# Antibody Fv design against a bacterial ParE-like toxin domain-containing protein

Target sequence: MKHFTSPEFWKLYRTLPHSVKDLADKNFSLLKNNPRHPSLHMKKAGRYWSVRVGLHYRAVAVEVLSGLLWFWIGSHEDYNKLMG

Starting Fv, numbered sequentially along each chain: VH: QVQLLESGGKLVKPGGSLRLSCAASGFEFEYYAMIWIRQAPGKGLEWISYIGMLGRKKIYADSLMGRFTISRDNAKNSLYLQMNSLRTEDTAVYYCAREPIYLLDSPDDDLNEEHWGQGTLVTVSS VL: DIVMTQSPLSLPVTPGEPASISCRSSQSLVESGGKIFLEWYLQKPGQSPQLLIYLVSNRASGVPDRFSGSGSGTDFTLKISRVEAEDAGVYYCMQEFDFKRTFGGGTKVEIK

Predicted complex (target, then binder):
């Protein structure tokens, strides 16, 4: 399973608090090693996947031919607007 | 084979309108953010607009003063630029381009590199 | 907007000699833990621009290893270790720190 990121993902990542960036980095390491790790709370909605980044943030990917493309990260409130 | 083909460029009078199209093939268009860039004759490159993969996030250069609208139709693999209230300074070759994607741990995945079209000439003249 | 200042504007080079092009941004492009969206392009006569370097120092597919990019903060450099005739054209740096891209004014490389 390959994981890709878009430029938009990194621009959103840049705006996160430092502690949330650290959690995001940890969660991507977990994704590579154990995508079913309970702390990820990985879930699917249609062709989209999401993981939790701490209590208040989420990252979103879309299924592509060779893996997942992570294109968004942000607050849970903004996630609801994105997905809602 | 990744291809981007712009079309719709022609001679238009000042104050007129024109719609440019960018046809994409050889890749999964819906997964990529897209941009428009222009180059006036004998001049450098100027970014015009950005649209996210979902077609929701749209960003424009301030110099356009709200006269241009970017859109996409993922079902038709097409990107559009609606240009209104055209001015002589809008005369340029207009390029569409596909933004890259990166492998999470390594940015050297060359299958997903930024790619530019060949351009379409818009001439705004009396 | 972030202004990109490129030097020199014109660079005549003898084949086989090195070339160096400078690009300076009006504000830092560095973010802690983030990526530096600084790219270099070559526009050959009559062609659309083609990507040479992305994320400061990564060569695009098919770009020879004589091209290298470096820099951080506000100062970025493209080097060509041995210029070949096919390297002629106009080189542009570009930043995308936010979603708004800006380009340098270009450097015309001419083969003497």
């Amino acid at each position: 399973m390959k994981h890709f990121t878009s430029p938009e993902f990194w621009k959103l990542y840049r705006t996160l608090p430092h502690s949330v960036k650290d959690l995001a980095d940890k969660n991507f390491s977990l994704l590579k090693n154990n995508p079913r790790h309970p702390s990820l709370h990985m879930k699917k909605a249609g062709r989209y996947w999401s993981v939790r980044v701490g209590l208040h943030y989420r990252a979103v990917a879309v299924e592509v031919l060779s893996g997942l493309l992570w294109f968004w990260i942000g607050s849970h409130e903004d996630y609801n607007k994105l997905m809602g | 084979q990744v291809q981007l083909l712009e079309s719709g460029g022609k001679l238009v009078k000042p104050g007129g309108s024109l719609r440019l199209s960018c046809a994409a093939s050889g890749f999964e268009f819906e997964y990529y953010a897209m941009i428009w860039i222009r180059q006036a004759p004998g001049k450098g490159l100027e970014w015009i607009s950005y649209i996210g993969m979902l077609g929701r996030k749209k960003i424009y250069a301030d110099s356009l003063m709200g006269r241009f609208t970017i859109s996409r139709d993922n079902a038709k693999n097409s990107l559009y630029l609606q240009m209104n209230s055209l001015r002589t300074e809008d005369t340029a070759v207009y390029y569409c381009a596909r933004e890259p994607i990166y492998l999470l741990d390594s940015p050297d995945d060359d299958l997903n590199e930024e790619h530019w079209g060949q351009g379409t000439l818009v001439t705004v003249s009396s | 907007d972030i202004v990109m200042t490129q030097s020199p504007l014109s660079l005549p080079v003898t084949p086989g000699e090195p070339a160096s092009i400078s690009c300076r941004s009006s504000q830092s492009l560095v973010e802690s833990g983030g990526k530096i969206f600084l790219e270099w392009y070559l526009q050959k006569p009559g062609q659309s621009p083609q990507l040479l370097i992305y994320l400061v120092s990564n060569r695009a597919s098919g770009v020879p290893d004589r091209f290298s990019g470096s820099g951080s903060g506000t100062d970025f450099t493209l080097k060509i270790s041995r210029v070949e005739a096919e390297d002629a054209g106009v080189y542009y740096c570009m930043q995308e720190f936010d979603f708004k891209r800006t380009f340098g004014g270009g450097t015309k490389v001419e083969i003497k």

All structures and outcomes here were predicted computationally, and none was measured.

## 1. VL F37W + VL F97Y

Predicted affinity improved with VL F37W + VL F97Y, which became the baseline. In CDR-L1, VL W37 kept the phenylalanine's packing on target P7 and W10, though not K11. In CDR-L3, VL Y97 preserved the packing and backbone hydrogen bond with target R14. Larger aromatics may have covered this helical surface better, but neither mutation was tested alone.

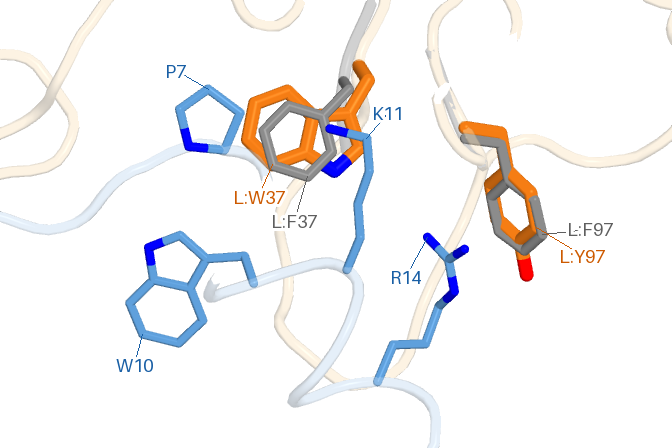
VL F37W + VL F97Y near target P7, W10, K11 and R14, with old side chains gray, new ones orange and target residues blue. Throughout, dashed lines are the polar contacts of just the one model drawn; only those that persist from model to model count as bonds in the text.

## 2. VH L54Y + VH K57L

The candidate containing VH L54Y + VH K57L was predicted to bind far more loosely. VH Y54 lay against target Y48 and F71 as leucine had, while VH L57 packed on target E8, and VH Y50 lost its hydrogen bond to that glutamate. Leaving a carboxylate with less polar neighbours was a plausible cost.

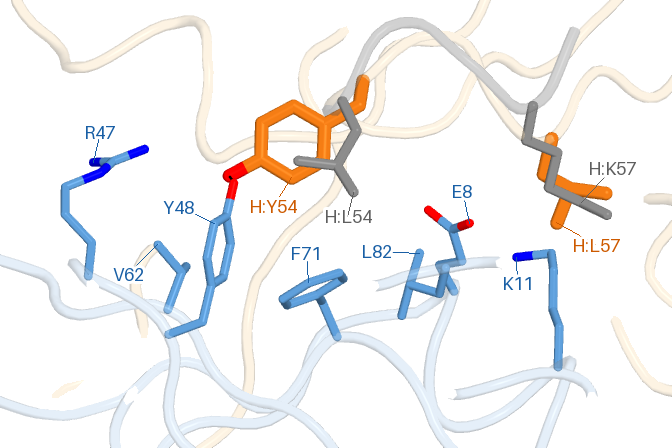
VH L54Y + VH K57L near target E8, Y48 and F71.

## 3. VH Y31V + VH Y102W + VL Y97W

Modelling placed VH Y31V + VH Y102W + VL Y97W above the baseline, and all three were carried forward. VH V31 gave up a hydrogen bond to the target E63 backbone but added target L69 to its contacts with V62 and V64. VH W102 kept its backbone pairing with target T5 and spread from P7 onto S6 and W10. VL W97 engaged target R14 as before. Broader nonpolar packing probably helped.

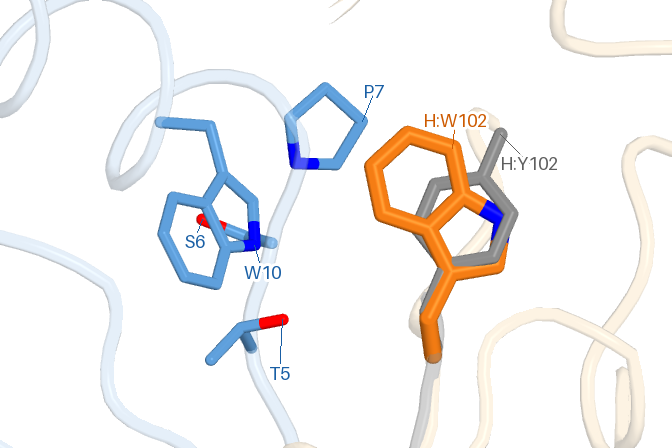
VH Y102W beside target T5, S6, P7 and W10.

## 4. VH L103K + VL K35Q + VL F99I

Computed affinity was severely compromised by VH L103K + VL K35Q + VL F99I. VH K103 retained target F4 but lost K2, VL Q35 only grazed target W10, and VL I99 no longer reached target E8. The salt bridge from VL E96 to target K11 also disappeared, so several losses may have added up.

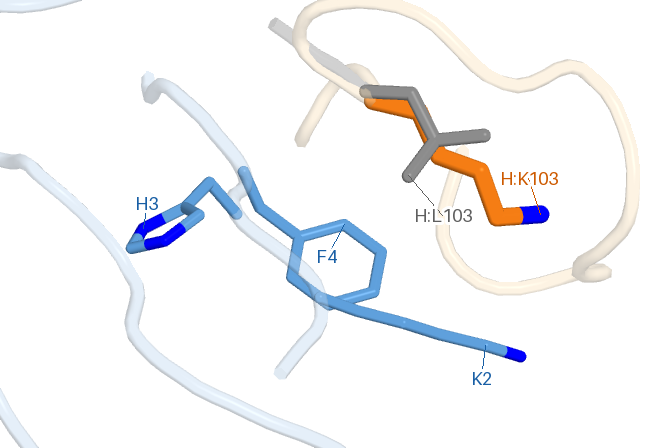
VH L103K beside target K2, H3 and F4.

## 5. VH E99I + VL G33Q

With VH E99I + VL G33Q, the Fv was expected to bind much more weakly. VH I99 still met target P7, and VL Q33 reached target W10, whereas glycine had only brushed Y13. VH P100 lost target P7 and VH W102 lost target S6, suggesting that CDR-H3 had shifted.

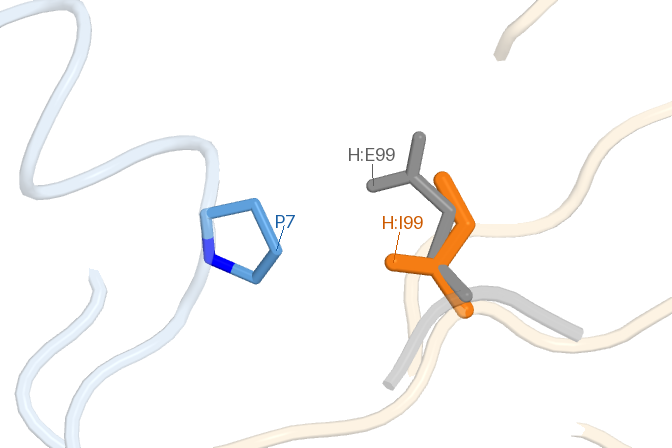
VH E99I beside target P7.

## 6. VL K35M + VL W97E

The prediction put VL K35M + VL W97E far below the baseline. VL M35 stayed on target W10, but VL E97 lost the packing and backbone hydrogen bond with target R14, and VL D98 lost its salt bridge there. Despite its opposite charge, glutamate seemed a poor substitute for a ring against this arginine.

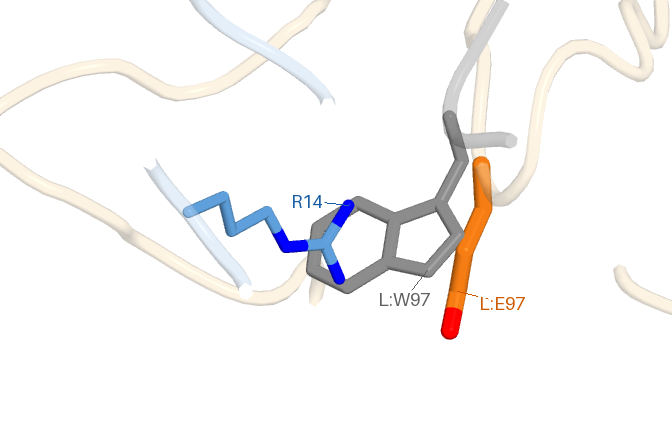
VL W97E beside target R14.

## 7. VH D105T + VL K35Y

Predicted affinity fell sharply with VH D105T + VL K35Y. VH T105 still touched target K32 but could not replace the aspartate's salt bridge, while VL Y35 rested on target W10 as lysine had. The missing charge pair was a likely contributor, though it was not isolated.

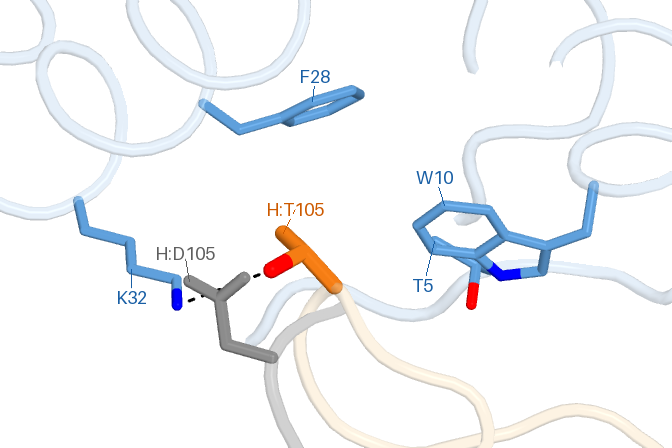
VH D105T near target F28 and K32, with the old binder laid onto the new pose.

## 8. VH L103S + VL F99R

The sequence containing VH L103S + VL F99R was modelled as binding more loosely. VH S103 kept target F4 but lost K2. VL R99 replaced packing on target E8 with a salt bridge, yet brought positive charge close to target K11. Repulsion and reduced packing may have outweighed the new pairing.

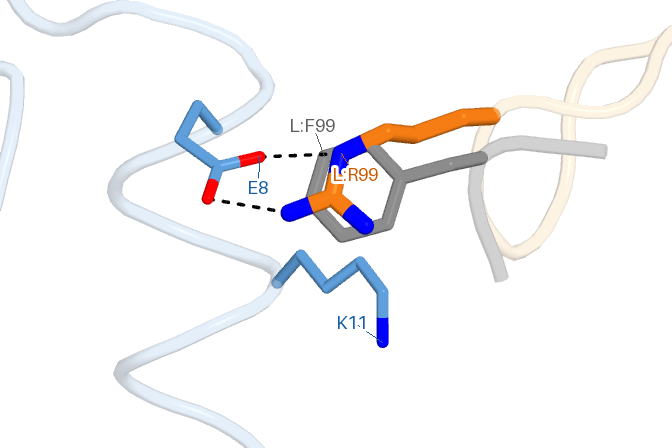
VL F99R beside target E8 and K11.

## 9. VH R56K + VH N112F

Modelling placed VH R56K + VH N112F about level with the baseline, which was retained. VH K56 reproduced the arginine's hydrogen bond to the target L82 backbone, so either donor seemed adequate. VH position 112 remained peripheral, skimming target S66 instead of F4.

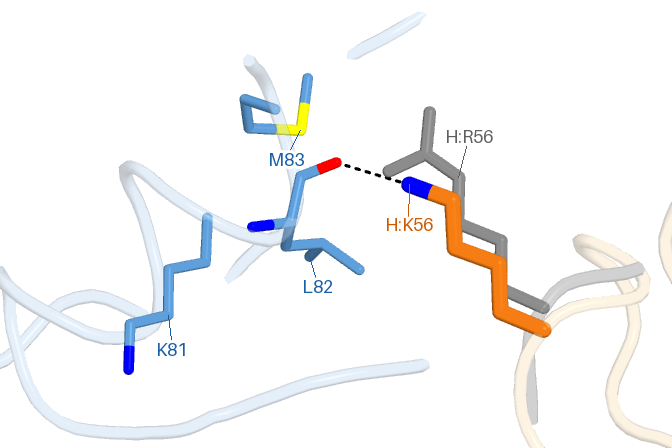
VH R56K beside target K81, L82 and M83.

## 10. VH E30K + VH I101L

Computed affinity dropped steeply for VH E30K + VH I101L. VH K30 turned a salt bridge with target R47 into a close pair of like charges. VH L101 kept target L69 but exchanged F4 for S6. Both repulsion and the lost hydrophobic contact could have contributed.

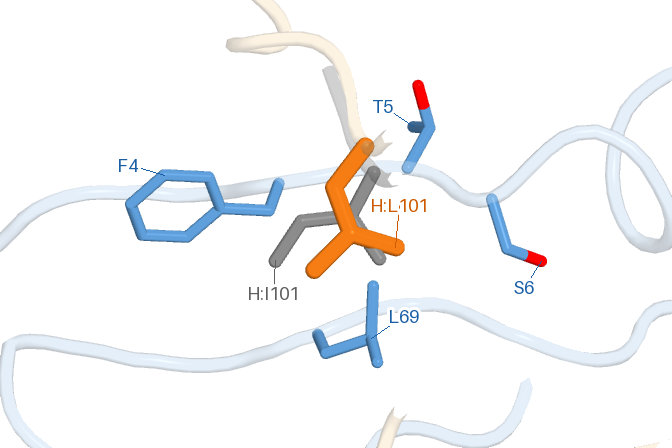
VH I101L near target F4, S6 and L69.

## 11. VH V31Y + VH I101T + VL G33E

The candidate with VH V31Y + VH I101T + VL G33E was predicted to bind far less tightly. VH Y31 regained the target E63 backbone bond and added one to R47, but left L69. The more polar VH T101 lost target F4, while VL E33 gained a salt bridge to target K21. The new polar contacts apparently did not compensate for lost hydrophobic packing.

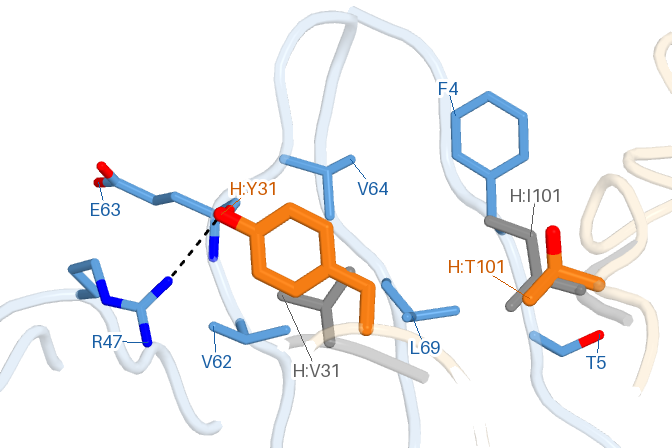
VH V31Y + VH I101T near target F4, R47, E63 and L69.

## 12. VH M53W + VL W37Y + VL E96Y

The prediction ranked VH M53W + VL W37Y + VL E96Y below the baseline. VH W53 added target Y48 to its contacts with V62 and F71. However, VL Y37 only skimmed the target W10 and K11 surface that tryptophan had covered, and VL Y96 forfeited the salt bridge to target K11. Those losses may have dominated.

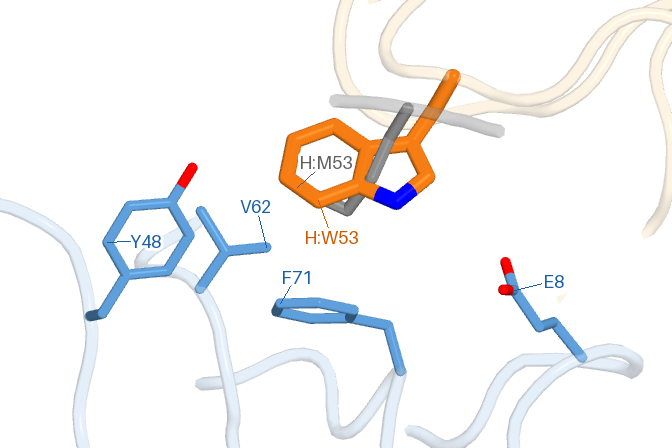
VH M53W near target Y48, V62 and F71.

## 13. VH D109N + VL W97Y

Predicted affinity improved with VH D109N + VL W97Y, which became the baseline. VL Y97 held target R14 just as tryptophan had, and VH position 109 had no stable target contact before or after. The contacts did not explain the gain.

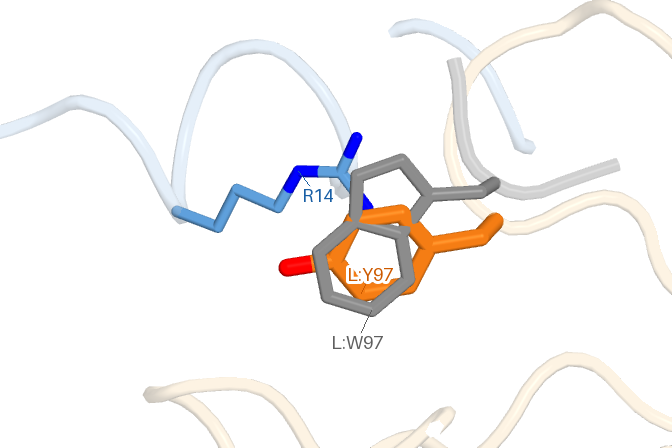
VL W97Y beside target R14.

## 14. VH E28D + VH Y50M

The Fv containing VH E28D + VH Y50M was expected to bind much more loosely. VH E28 had formed a salt bridge with target R47, packed on target V64 and L65, and hydrogen-bonded to the latter's backbone. Aspartate, one methylene shorter, seemed unable to span that distance. VH M50 also lacked the hydroxyl that had bonded to target E8.

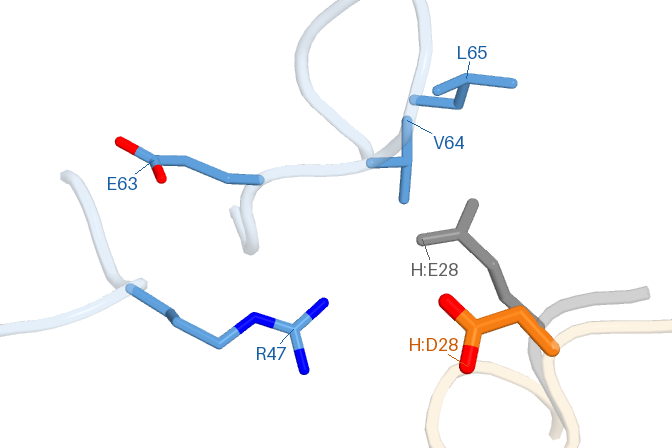
VH E28D near target R47, V64 and L65.

## 15. VH V31K + VH W102Y

Modelling placed VH V31K + VH W102Y below the baseline. VH K31 traded target L69 for a hydrogen bond to the E63 backbone, and VH Y102 lost target W10. Salt bridges from VH E30 to target R47 and VL E96 to target K11 also broke, so both packing and charge may have mattered.

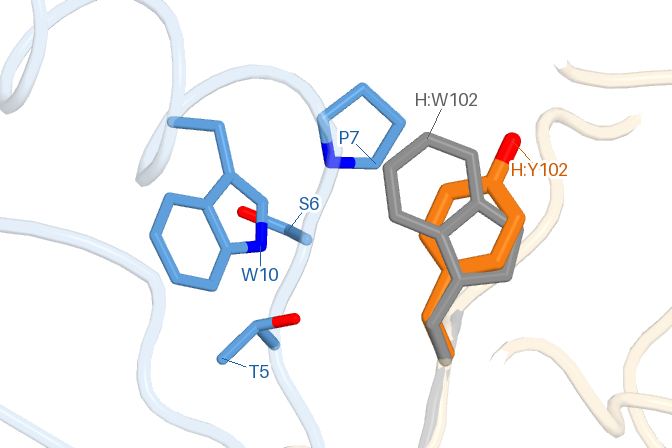
VH W102Y beside target T5, P7 and W10.

## 16. VH V31K + VH W102Y + VH L103S

Computed affinity was compromised by VH V31K + VH W102Y + VH L103S. The first two mutations again cost the contacts with target L69 and W10, and VH S103 lost target K2. The decline resembled that of candidate 15, leaving no clear separate penalty for serine.

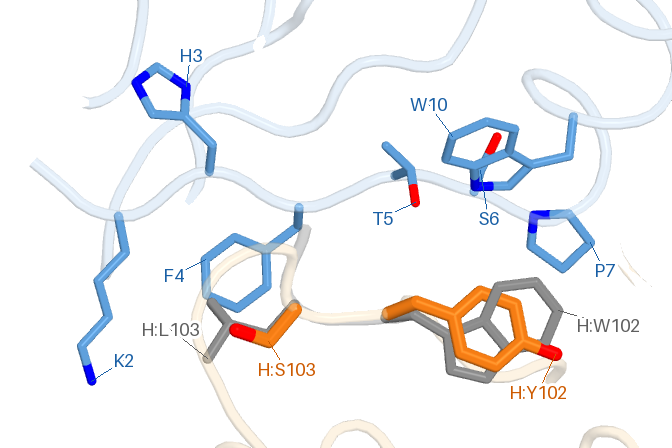
VH W102Y + VH L103S near target K2, F4, P7 and W10.

## 17. VL G33M + VL K35M

The candidate containing VL G33M + VL K35M was predicted to bind far more weakly. VL M33 found no lasting contact where glycine had brushed target Y13, and VL M35 stayed on target W10. These small contact changes left the drop unexplained.

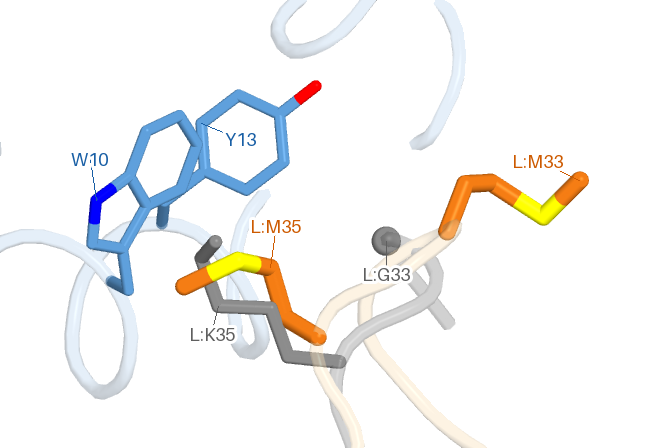
VL G33M + VL K35M near target W10 and Y13.

## Final design

Candidate 13 was the best overall, with a confidently modelled interface and predicted binding far better than at the start. It carried VH Y31V + VH Y102W + VH D109N + VL F37W + VL F97Y.

Final sequence: VH: QVQLLESGGKLVKPGGSLRLSCAASGFEFEVYAMIWIRQAPGKGLEWISYIGMLGRKKIYADSLMGRFTISRDNAKNSLYLQMNSLRTEDTAVYYCAREPIWLLDSPDNDLNEEHWGQGTLVTVSS VL: DIVMTQSPLSLPVTPGEPASISCRSSQSLVESGGKIWLEWYLQKPGQSPQLLIYLVSNRASGVPDRFSGSGSGTDFTLKISRVEAEDAGVYYCMQEYDFKRTFGGGTKVEIK

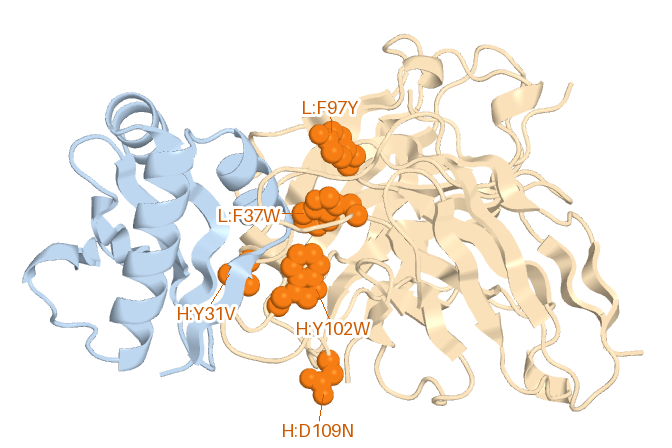
The final complex, with the target pale blue, the binder pale orange and side chains that differ from the start as orange spheres.

## What the target wants from a binder

Because mutations came in groups, preferences at single positions remained inferences. The predictions favored a hydrophobic CDR-H3 along the target's H3 to T5 strand, with backbone hydrogen bonds from VH W102 and L104. They preferred isoleucine at VH 101 against target F4 and L69, tryptophan at VH 102 and VL 37 over target P7 and W10, and valine at VH 31 against target V62, V64 and L69. Aromatics suited VL 97, on target R14, and VL 99, across target E8 and K11.

Around this packing, the predictions favored acids facing the target's basic residues: VH E28 and E30 at target R47, VH D105 at target K32, VL E96 at target K11, and VL E31 and D98 at target R14. They also favored keeping the hydrogen bond from VH Y50 to target E8.

The predictions argued against shortening or removing the acids tested, placing positive charge beside target R47 or K11, and trading hydrophobic packing for polar contacts. VL G33 and K35 were best left alone, since every candidate that changed either was predicted to bind far worse.